The target is the bacterial ribonuclease VapC.

Target sequence: MKIGDAFQGINKVFLDTSPVIYYVEATPGYAIVAQEVFKLLSQGSFEAVVSPVTLAECLVIPIRLGQAKSQQNFIDMLTNTDGISFVPITPAVSQEAALMRVRYGLKLPDALQVATALVAGCDAFLTNDAALQRVTELRIIVLGALEI

Starting binder sequence: MREAVRRALRELAADAREDVDGPQQELALRIIDRALRILAEMPDSGEKADSLIESLTSLALIIYLAIRQYDGGNGDFSDAERFVAEIEAKAAQ

In silico complex, binder last:
Amino acid sequence: MKIGDAFQGINKVFLDTSPVIYYVEATPGYAIVAQEVFKLLSQGSFEAVVSPVTLAECLVIPIRLGQAKSQQNFIDMLTNTDGISFVPITPAVSQEAALMRVRYGLKLPDALQVATALVAGCDAFLTNDAALQRVTELRIIVLGALEI
Amino acid sequence: MREAVRRALRELAADAREDVDGPQQELALRIIDRALRILAEMPDSGEKADSLIESLTSLALIIYLAIRQYDGGNGDFSDAERFVAEIEAKAAQ
């Protein structure tokens, strides 16, 4: 699916961990597609939402590697970028996550990501985990299925 | 930096043994072993060594995510497998 078609009519997008990592680290095989998606964000084509789970997952390997600069890059991107909202895990998010976990058998981190997107009113959920497409309450955009 | 990457990959192998099972565990461990081999055989320094370290760091992130997303026989390590193959090809150049 072309990136332009996938994001047509989308105003608010939840960013799962893998799209963020692929963009920040310029991961081979994903860097070009990730750059184009984040270009749409920088142009104001949509707003983005991330959660504390997004940030925590991004930081695991940088912490293991002792890379203070990489850690700061992720923190700055997710908490200090125009057009990206860092949405906390509230009691409402927690309740929705429990429901999503029971309904779809999601692991808790995935349930919290989906729940944050739902509570924040996201139109779409950007991920590279195709298994999340079973969540019918959201439009799931799989990064690996996108084309320039 | 090389020693830190080696440690991170070993910790991912421990994570895979604990959190992944069956054929997917074997695949994850093989991918990690391939990454450790690249690390062991690469030049000690230089532009190629720096590029390989950067690529292996990105691979570690991909492996971590695949382990975290693994759920009871459902796992997808195919991106990690493709990526380690790309790094192997770069190392051979």
């Amino acid at each position: 699916m072309k990136i332009g078609d996938a994001f047509q009519g989308i105003n608010k997008v939840f960013l799962d961990t893998s799209p963020v990592i692929y963009y920040v680290e310029a991961t081979p095989g994903y860097a070009i597609v990730a750059q184009e998606v984040f270009k749409l964000l920088s142009q104001g084509s949509f707003e983005a939402v991330v959660s504390p789970v997004t940030l925590a997952e991004c930081l695991v390997i940088p912490i293991r590697l002792g890379q203070a600069k990489s850690q700061q890059n992720f923190i700055d991107m997710l908490t200090n970028t125009d057009g990206i909202s860092f949405v906390p895990i509230t009691p409402a998010v927690s309740q929705e996550a429990a429901l999503m976990r029971v309904r779809y058998g999601l692991k808790l981190p995935d349930a919290l990501q989906v729940a944050t997107a739902l509570v924040a009113g996201c139109d779409a959920f950007l991920t590279n985990d195709a298994a999340l497409q079973r969540v019918t309450e959201l439009r799931i955009i799989v990064l690996g299925a996108l084309e320039i | 930096m090389r020693e830190a990457v080696r440690r991170a990959l070993r910790e991912l192998a421990a994570d895979a043994r604990e959190d992944v099972d069956g054929p997917q565990q074997e695949l994850a461990l093989r991918i990690i072993d391939r990454a450790l081999r690249i690390l062991a055989e690469m030049p000690d320094s230089g532009e190629k060594a720096d590029s390989l370290i950067e690529s292996l760091t990105s691979l570690a992130l991909i492996i971590y995510l695949a382990i975290r997303q693994y759920d009871g026989g459902n796992g997808d390590f195919s991106d990690a497998e493709r990526f380690v193959a790309e790094i192997e090809a770069k190392a051979a150049q």

Nothing here comes from a binding experiment; every structure and outcome is a computed prediction.

The starting binder is the first reference, the best design so far, and its D71 lies in a loop against target K107. Does swapping D to S at position 71 raise affinity? No, predicted affinity is about the same, so the reference stays. Serine only grazes K107, which suggests that this contact contributes little.

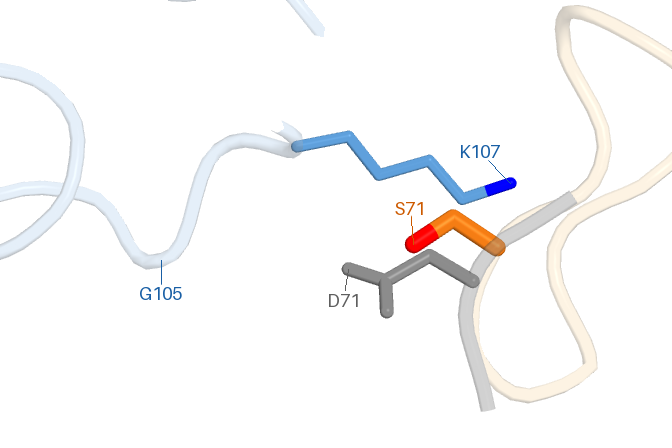
D to S at binder position 71 near target G105 and K107, with the old side chain gray, the new one orange and target residues blue. Only one of the repeated predictions is pictured each time, with dashes for its possible hydrogen bonds; the text goes by what most predictions agree on, which may be fewer bonds.

On the binder's first helix, E11 rests against target R64 and forms a salt bridge with it. Suppose we swap E to A at position 11: what happens to binding? Very little, the prediction says, and E11 is kept. Alanine loses the bridge and hardly reaches R64, so this charge pair seems dispensable, perhaps because binder D15 also pairs with that arginine.

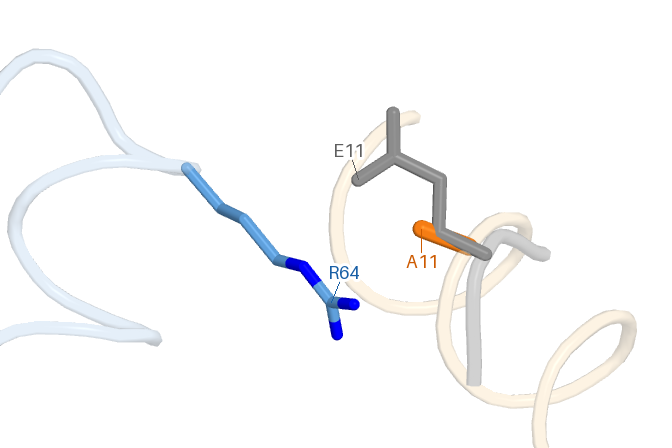
E to A at binder position 11, beside target R64.

Next along the helix, binder L12 leans on target I61. True or false: swapping L to D at position 12 changes binding very little? False; predicted binding deteriorates, and the swap is dropped. This design has no reliable bound structure, but a charge is plausibly a poor replacement for leucine beside a hydrophobic isoleucine.

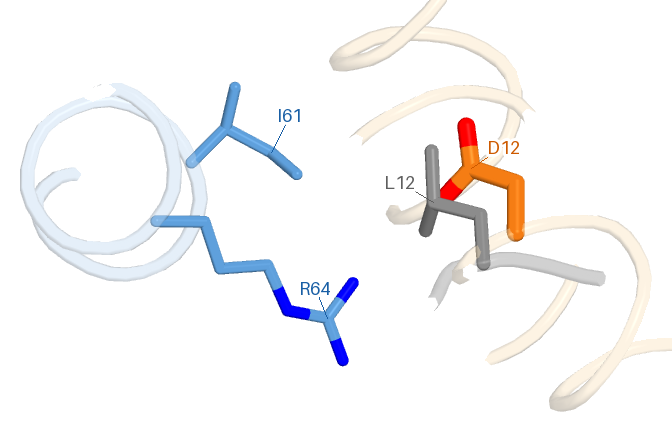
L to D at binder position 12, with target I61 and R64.

Binder A8, one turn earlier, sits against target L65. Is A to E at position 8 an affinity-raising swap? No, it reduces predicted affinity, and alanine stays. The binder's placement becomes uncertain, possibly because glutamate is too long and too polar for a close fit against leucine.

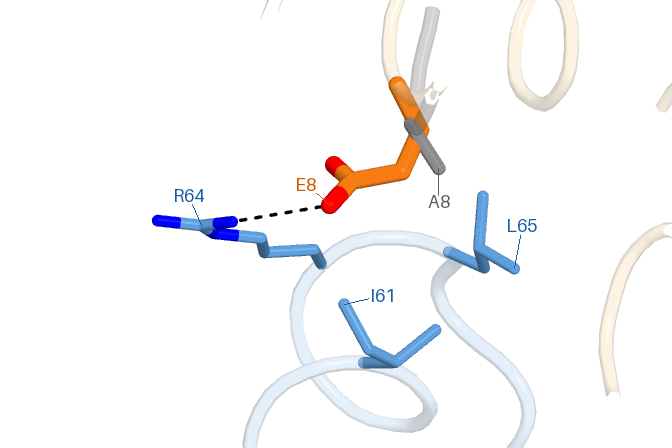
A to E at binder position 8, with target I61, R64 and L65.

On the binder's third helix, A60 touches target I61. What would swapping A to T at position 60 do to binding? It is predicted to improve, and this design becomes the reference. Threonine itself only brushes target I61 and L65. Elsewhere, binder Y64 gains a hydrogen bond to the backbone of target E57, and binder L65 meets target Y22, while binder V5, L12 and T57 lose their packing. The branched side chain may therefore help by shifting how the helix sits.

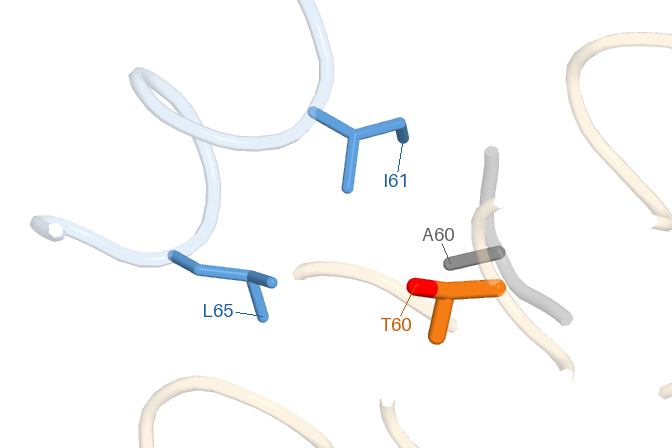
A to T at binder position 60, with target I61 and L65.

Binder E11 still lies along target R64 and pairs with its charge. Is it true that swapping E to Y at position 11 makes little difference? No; predicted binding deteriorates sharply, and the reference stands. No dependable bound arrangement emerges. Since alanine is tolerated here, the bulky ring is a likelier cause than the missing salt bridge.

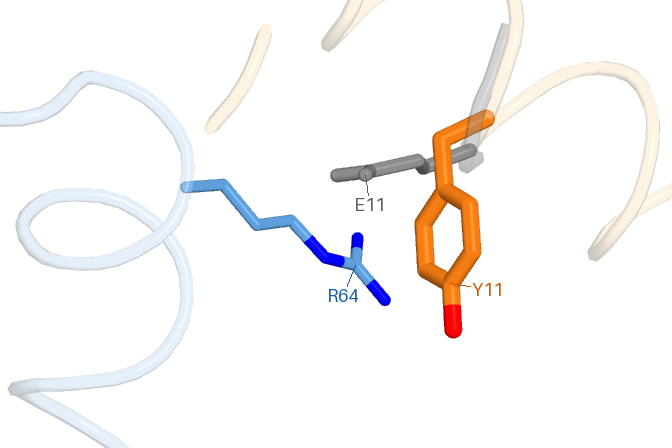
E to Y at binder position 11, beside target R64.

Binder Y64, on the third helix, nestles against target E57, V60 and I61 and hydrogen-bonds to the E57 backbone. Does swapping Y to I at position 64 increase affinity? No, predicted affinity falls steeply, so tyrosine stays. The complex cannot be modelled with confidence. Isoleucine is hydrophobic, but it presumably cannot replace the ring's reach or the hydroxyl's hydrogen bond.

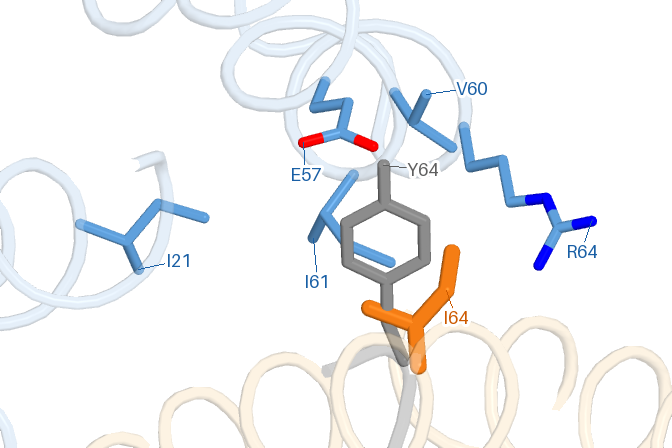
Y to I at binder position 64, with target I21, E57, V60, I61 and R64.

At the end of the third helix, binder Q69 contacts target D129. Suppose we swap Q to E at position 69: how does binding respond? It is expected to improve, and this design, which also carries T60, is the new reference. Glutamate remains against D129 and adds a hydrogen bond to target S18. That bond may help, though with two acids side by side the contacts explain the gain poorly.

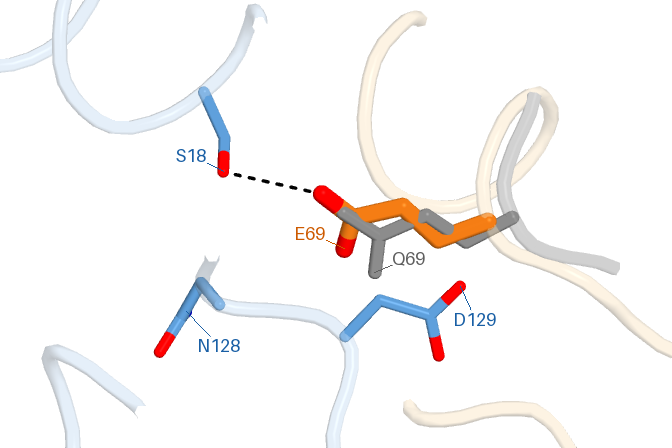
Q to E at binder position 69, with target S18, N128 and D129.

Return to binder E11 and its salt bridge with target R64. True or false: swapping E to D at position 11 leaves binding much as it is? True, by prediction, and the reference keeps E11. Aspartate preserves both the packing and the bridge, so a shorter acid apparently reaches far enough.

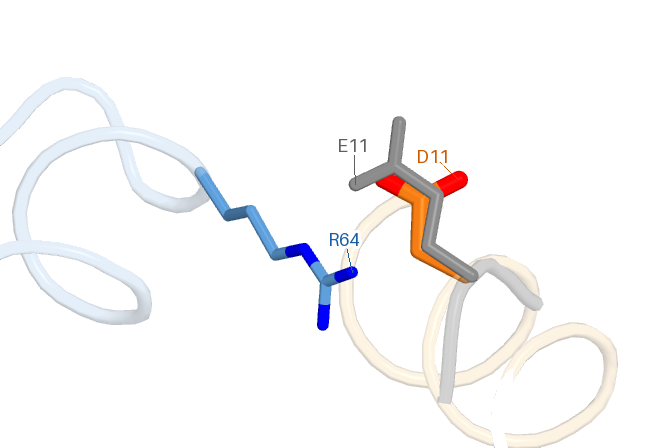
E to D at binder position 11, beside target R64.

Binder E69 hydrogen-bonds to target S18 and touches target D129. Does swapping E to S at position 69 gain affinity? No, computed affinity is essentially unchanged, and E69 is carried forward. Serine lacks the S18 bond and scarcely meets D129. That bond thus looks unnecessary, and why glutamate outperforms glutamine remains unclear.

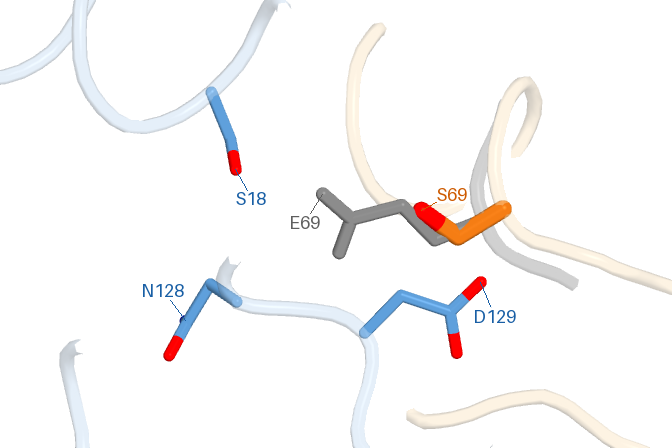
E to S at binder position 69, with target S18, N128 and D129.

In the current reference, binder Y64 touches target I21, E57, V60 and I61 and keeps its bond to the E57 backbone. What would happen on swapping Y to E at position 64? Predicted binding weakens greatly, and the swap is set aside. There is no trustworthy pose to inspect, but an acid probably suits neither the hydrophobic patch nor the negative charge of E57.

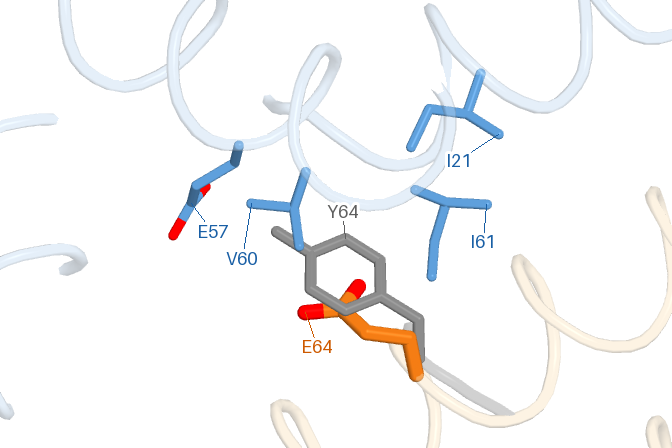
Y to E at binder position 64, with target I21, E57, V60 and I61.

Back on the first helix, binder D15 forms a salt bridge with target R64. Is it true that swapping D to F at position 15 hardly affects binding? No; modelled binding is far worse, and D15 stays. The binder finds no convincing placement. The lost charge, the added bulk or both could be responsible, and this design cannot separate them.

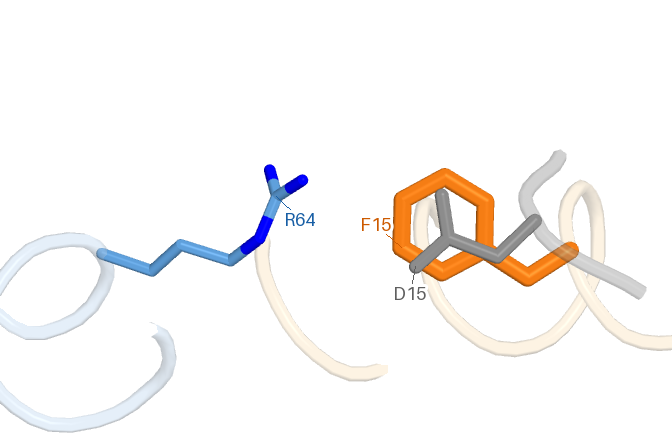
D to F at binder position 15, beside target R64.

Consider binder Y64 again, bonded to the backbone of target E57 amid target I21, V60 and I61. Does swapping Y to D at position 64 raise affinity? No, it greatly reduces predicted affinity, and the reference holds. Aspartate retains only the I61 contact. A few contacts appear elsewhere, including a hydrogen bond from binder S58 to target E25, but binder R68 loses its salt bridges to target D16 and D110. Replacing the ring with a short acid seems to unsettle the surrounding interface too.

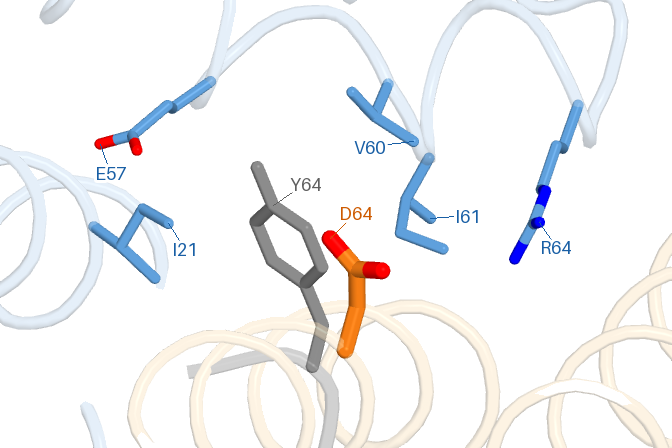
Y to D at binder position 64, with target I21, E57, V60, I61 and R64.

Binder L61, on the third helix, fits against target I21, E25 and I61. Suppose we swap L to Y at position 61: what becomes of binding? It is predicted to strengthen, and Y61 joins T60 and E69 in a new reference. Tyrosine keeps those partners, extends to target P62 and F74, and hydrogen-bonds to E25. Binder M1 and T60 also gain contact with target L65 and I61, respectively. The ring likely fills spare hydrophobic space while its hydroxyl satisfies the nearby acid.

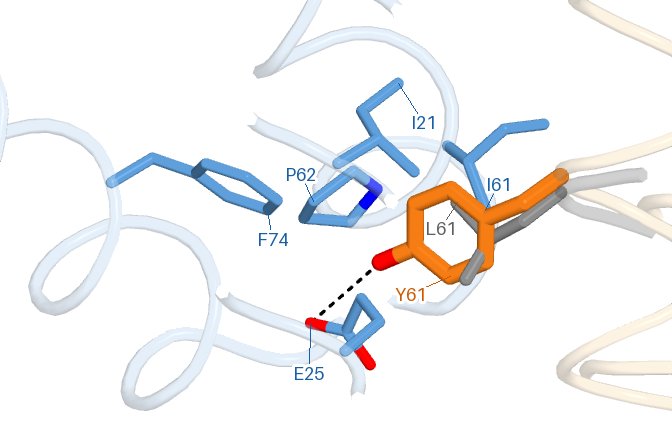
L to Y at binder position 61, with target I21, E25, I61, P62 and F74.

In this reference, the binder's loop residue D71 makes a salt bridge with target R134. True or false: swapping D to H at position 71 changes binding very little? True in the prediction, so D71 remains. Histidine instead touches and hydrogen-bonds to target D129, and binder A8 picks up contact with target L65. One polar interaction may simply replace another, or the position may matter little.

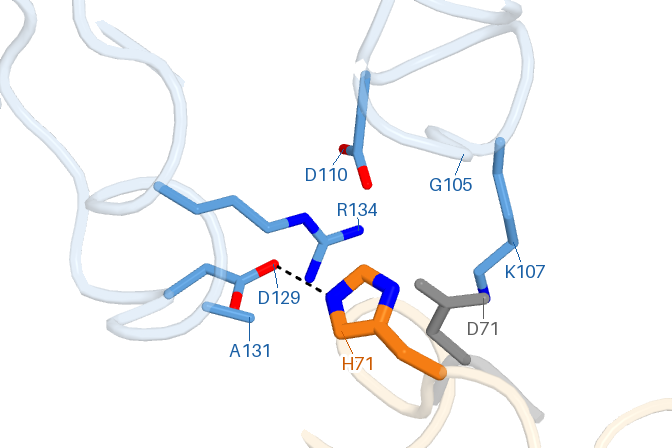
D to H at binder position 71, with nearby target residues including K107, D129 and R134.

Binder Y64 still covers target E57, V60 and I61 and bonds to the E57 backbone. Is Y to Q at position 64 a swap that gains affinity? No, predicted affinity drops, and tyrosine is retained. Glutamine keeps V60 and I61 and hydrogen-bonds to target R64, but it gives up E57, and binder M1 parts from target L65. A neutral, flexible side chain seems to do only part of the ring's job.

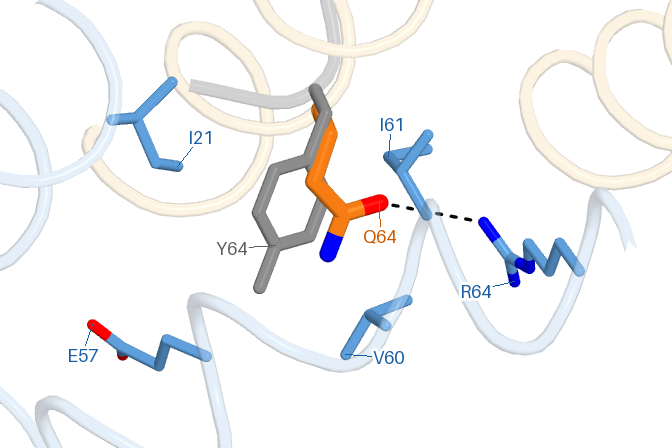
Y to Q at binder position 64, with target I21, E57, V60, I61 and R64.

Binder I32, on the second helix, has no lasting contact with the target. What would swapping I to V at position 32 do? Little change in binding is predicted, and the reference is kept. Valine makes no steady contact either, so trimming one carbon here probably leaves the interface undisturbed.

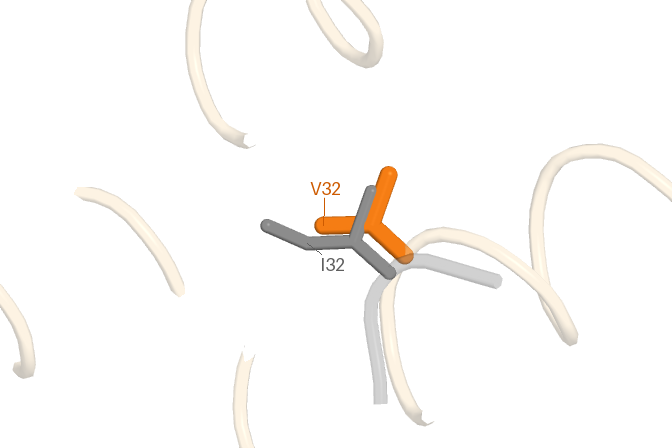
I to V at binder position 32, with no target residue near enough to draw.

The best design of the series combines A to T at position 60, L to Y at position 61 and Q to E at position 69. Its interface is modelled with confidence, and its predicted binding is far better than that of the starting binder.

Final binder sequence: MREAVRRALRELAADAREDVDGPQQELALRIIDRALRILAEMPDSGEKADSLIESLTSLTYIIYLAIREYDGGNGDFSDAERFVAEIEAKAAQ

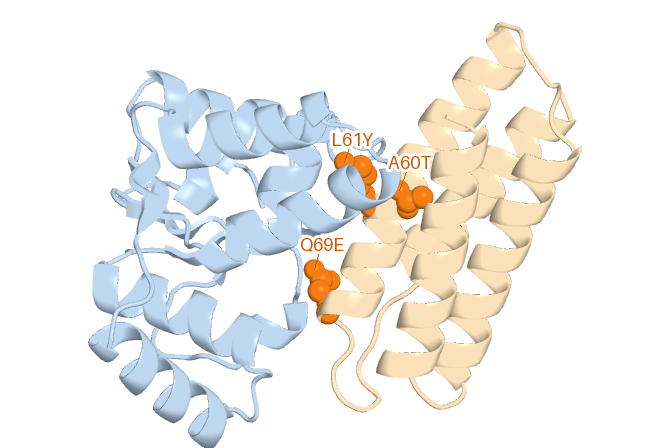
The whole final complex, with the target pale blue, the binder pale orange and the side chains that differ from the start as orange spheres.

For this target, the predictions favor two tyrosines on the binder's third helix, each combining hydrophobic packing with a hydrogen bond. Binder Y61 spans target I21, I61, P62 and F74 and bonds to E25, while binder Y64 covers target V60 and I61 and bonds to the E57 backbone. Threonine is preferred to alanine at binder position 60. In the final model, binder L65 also lies against target S18, I21 and Y22, and binder R68 pairs with target D16, E57 and D110, though no swap tests either. Glutamate or serine serves at binder position 69, where the final glutamate sits near the like charge of target D129 and no longer shows the bond to target S18.

On the first helix, the predictions favor a small A8, a hydrophobic L12 and an acidic D15 facing target R64, with alanine or either acid at position 11. Binder positions 32 and 71 tolerate the swaps tried. The things to avoid in the binder are acids at positions 8 and 12, aromatic bulk at 11 and 15, and trading the tyrosine at 64 for a smaller side chain, whether hydrophobic, polar or acidic.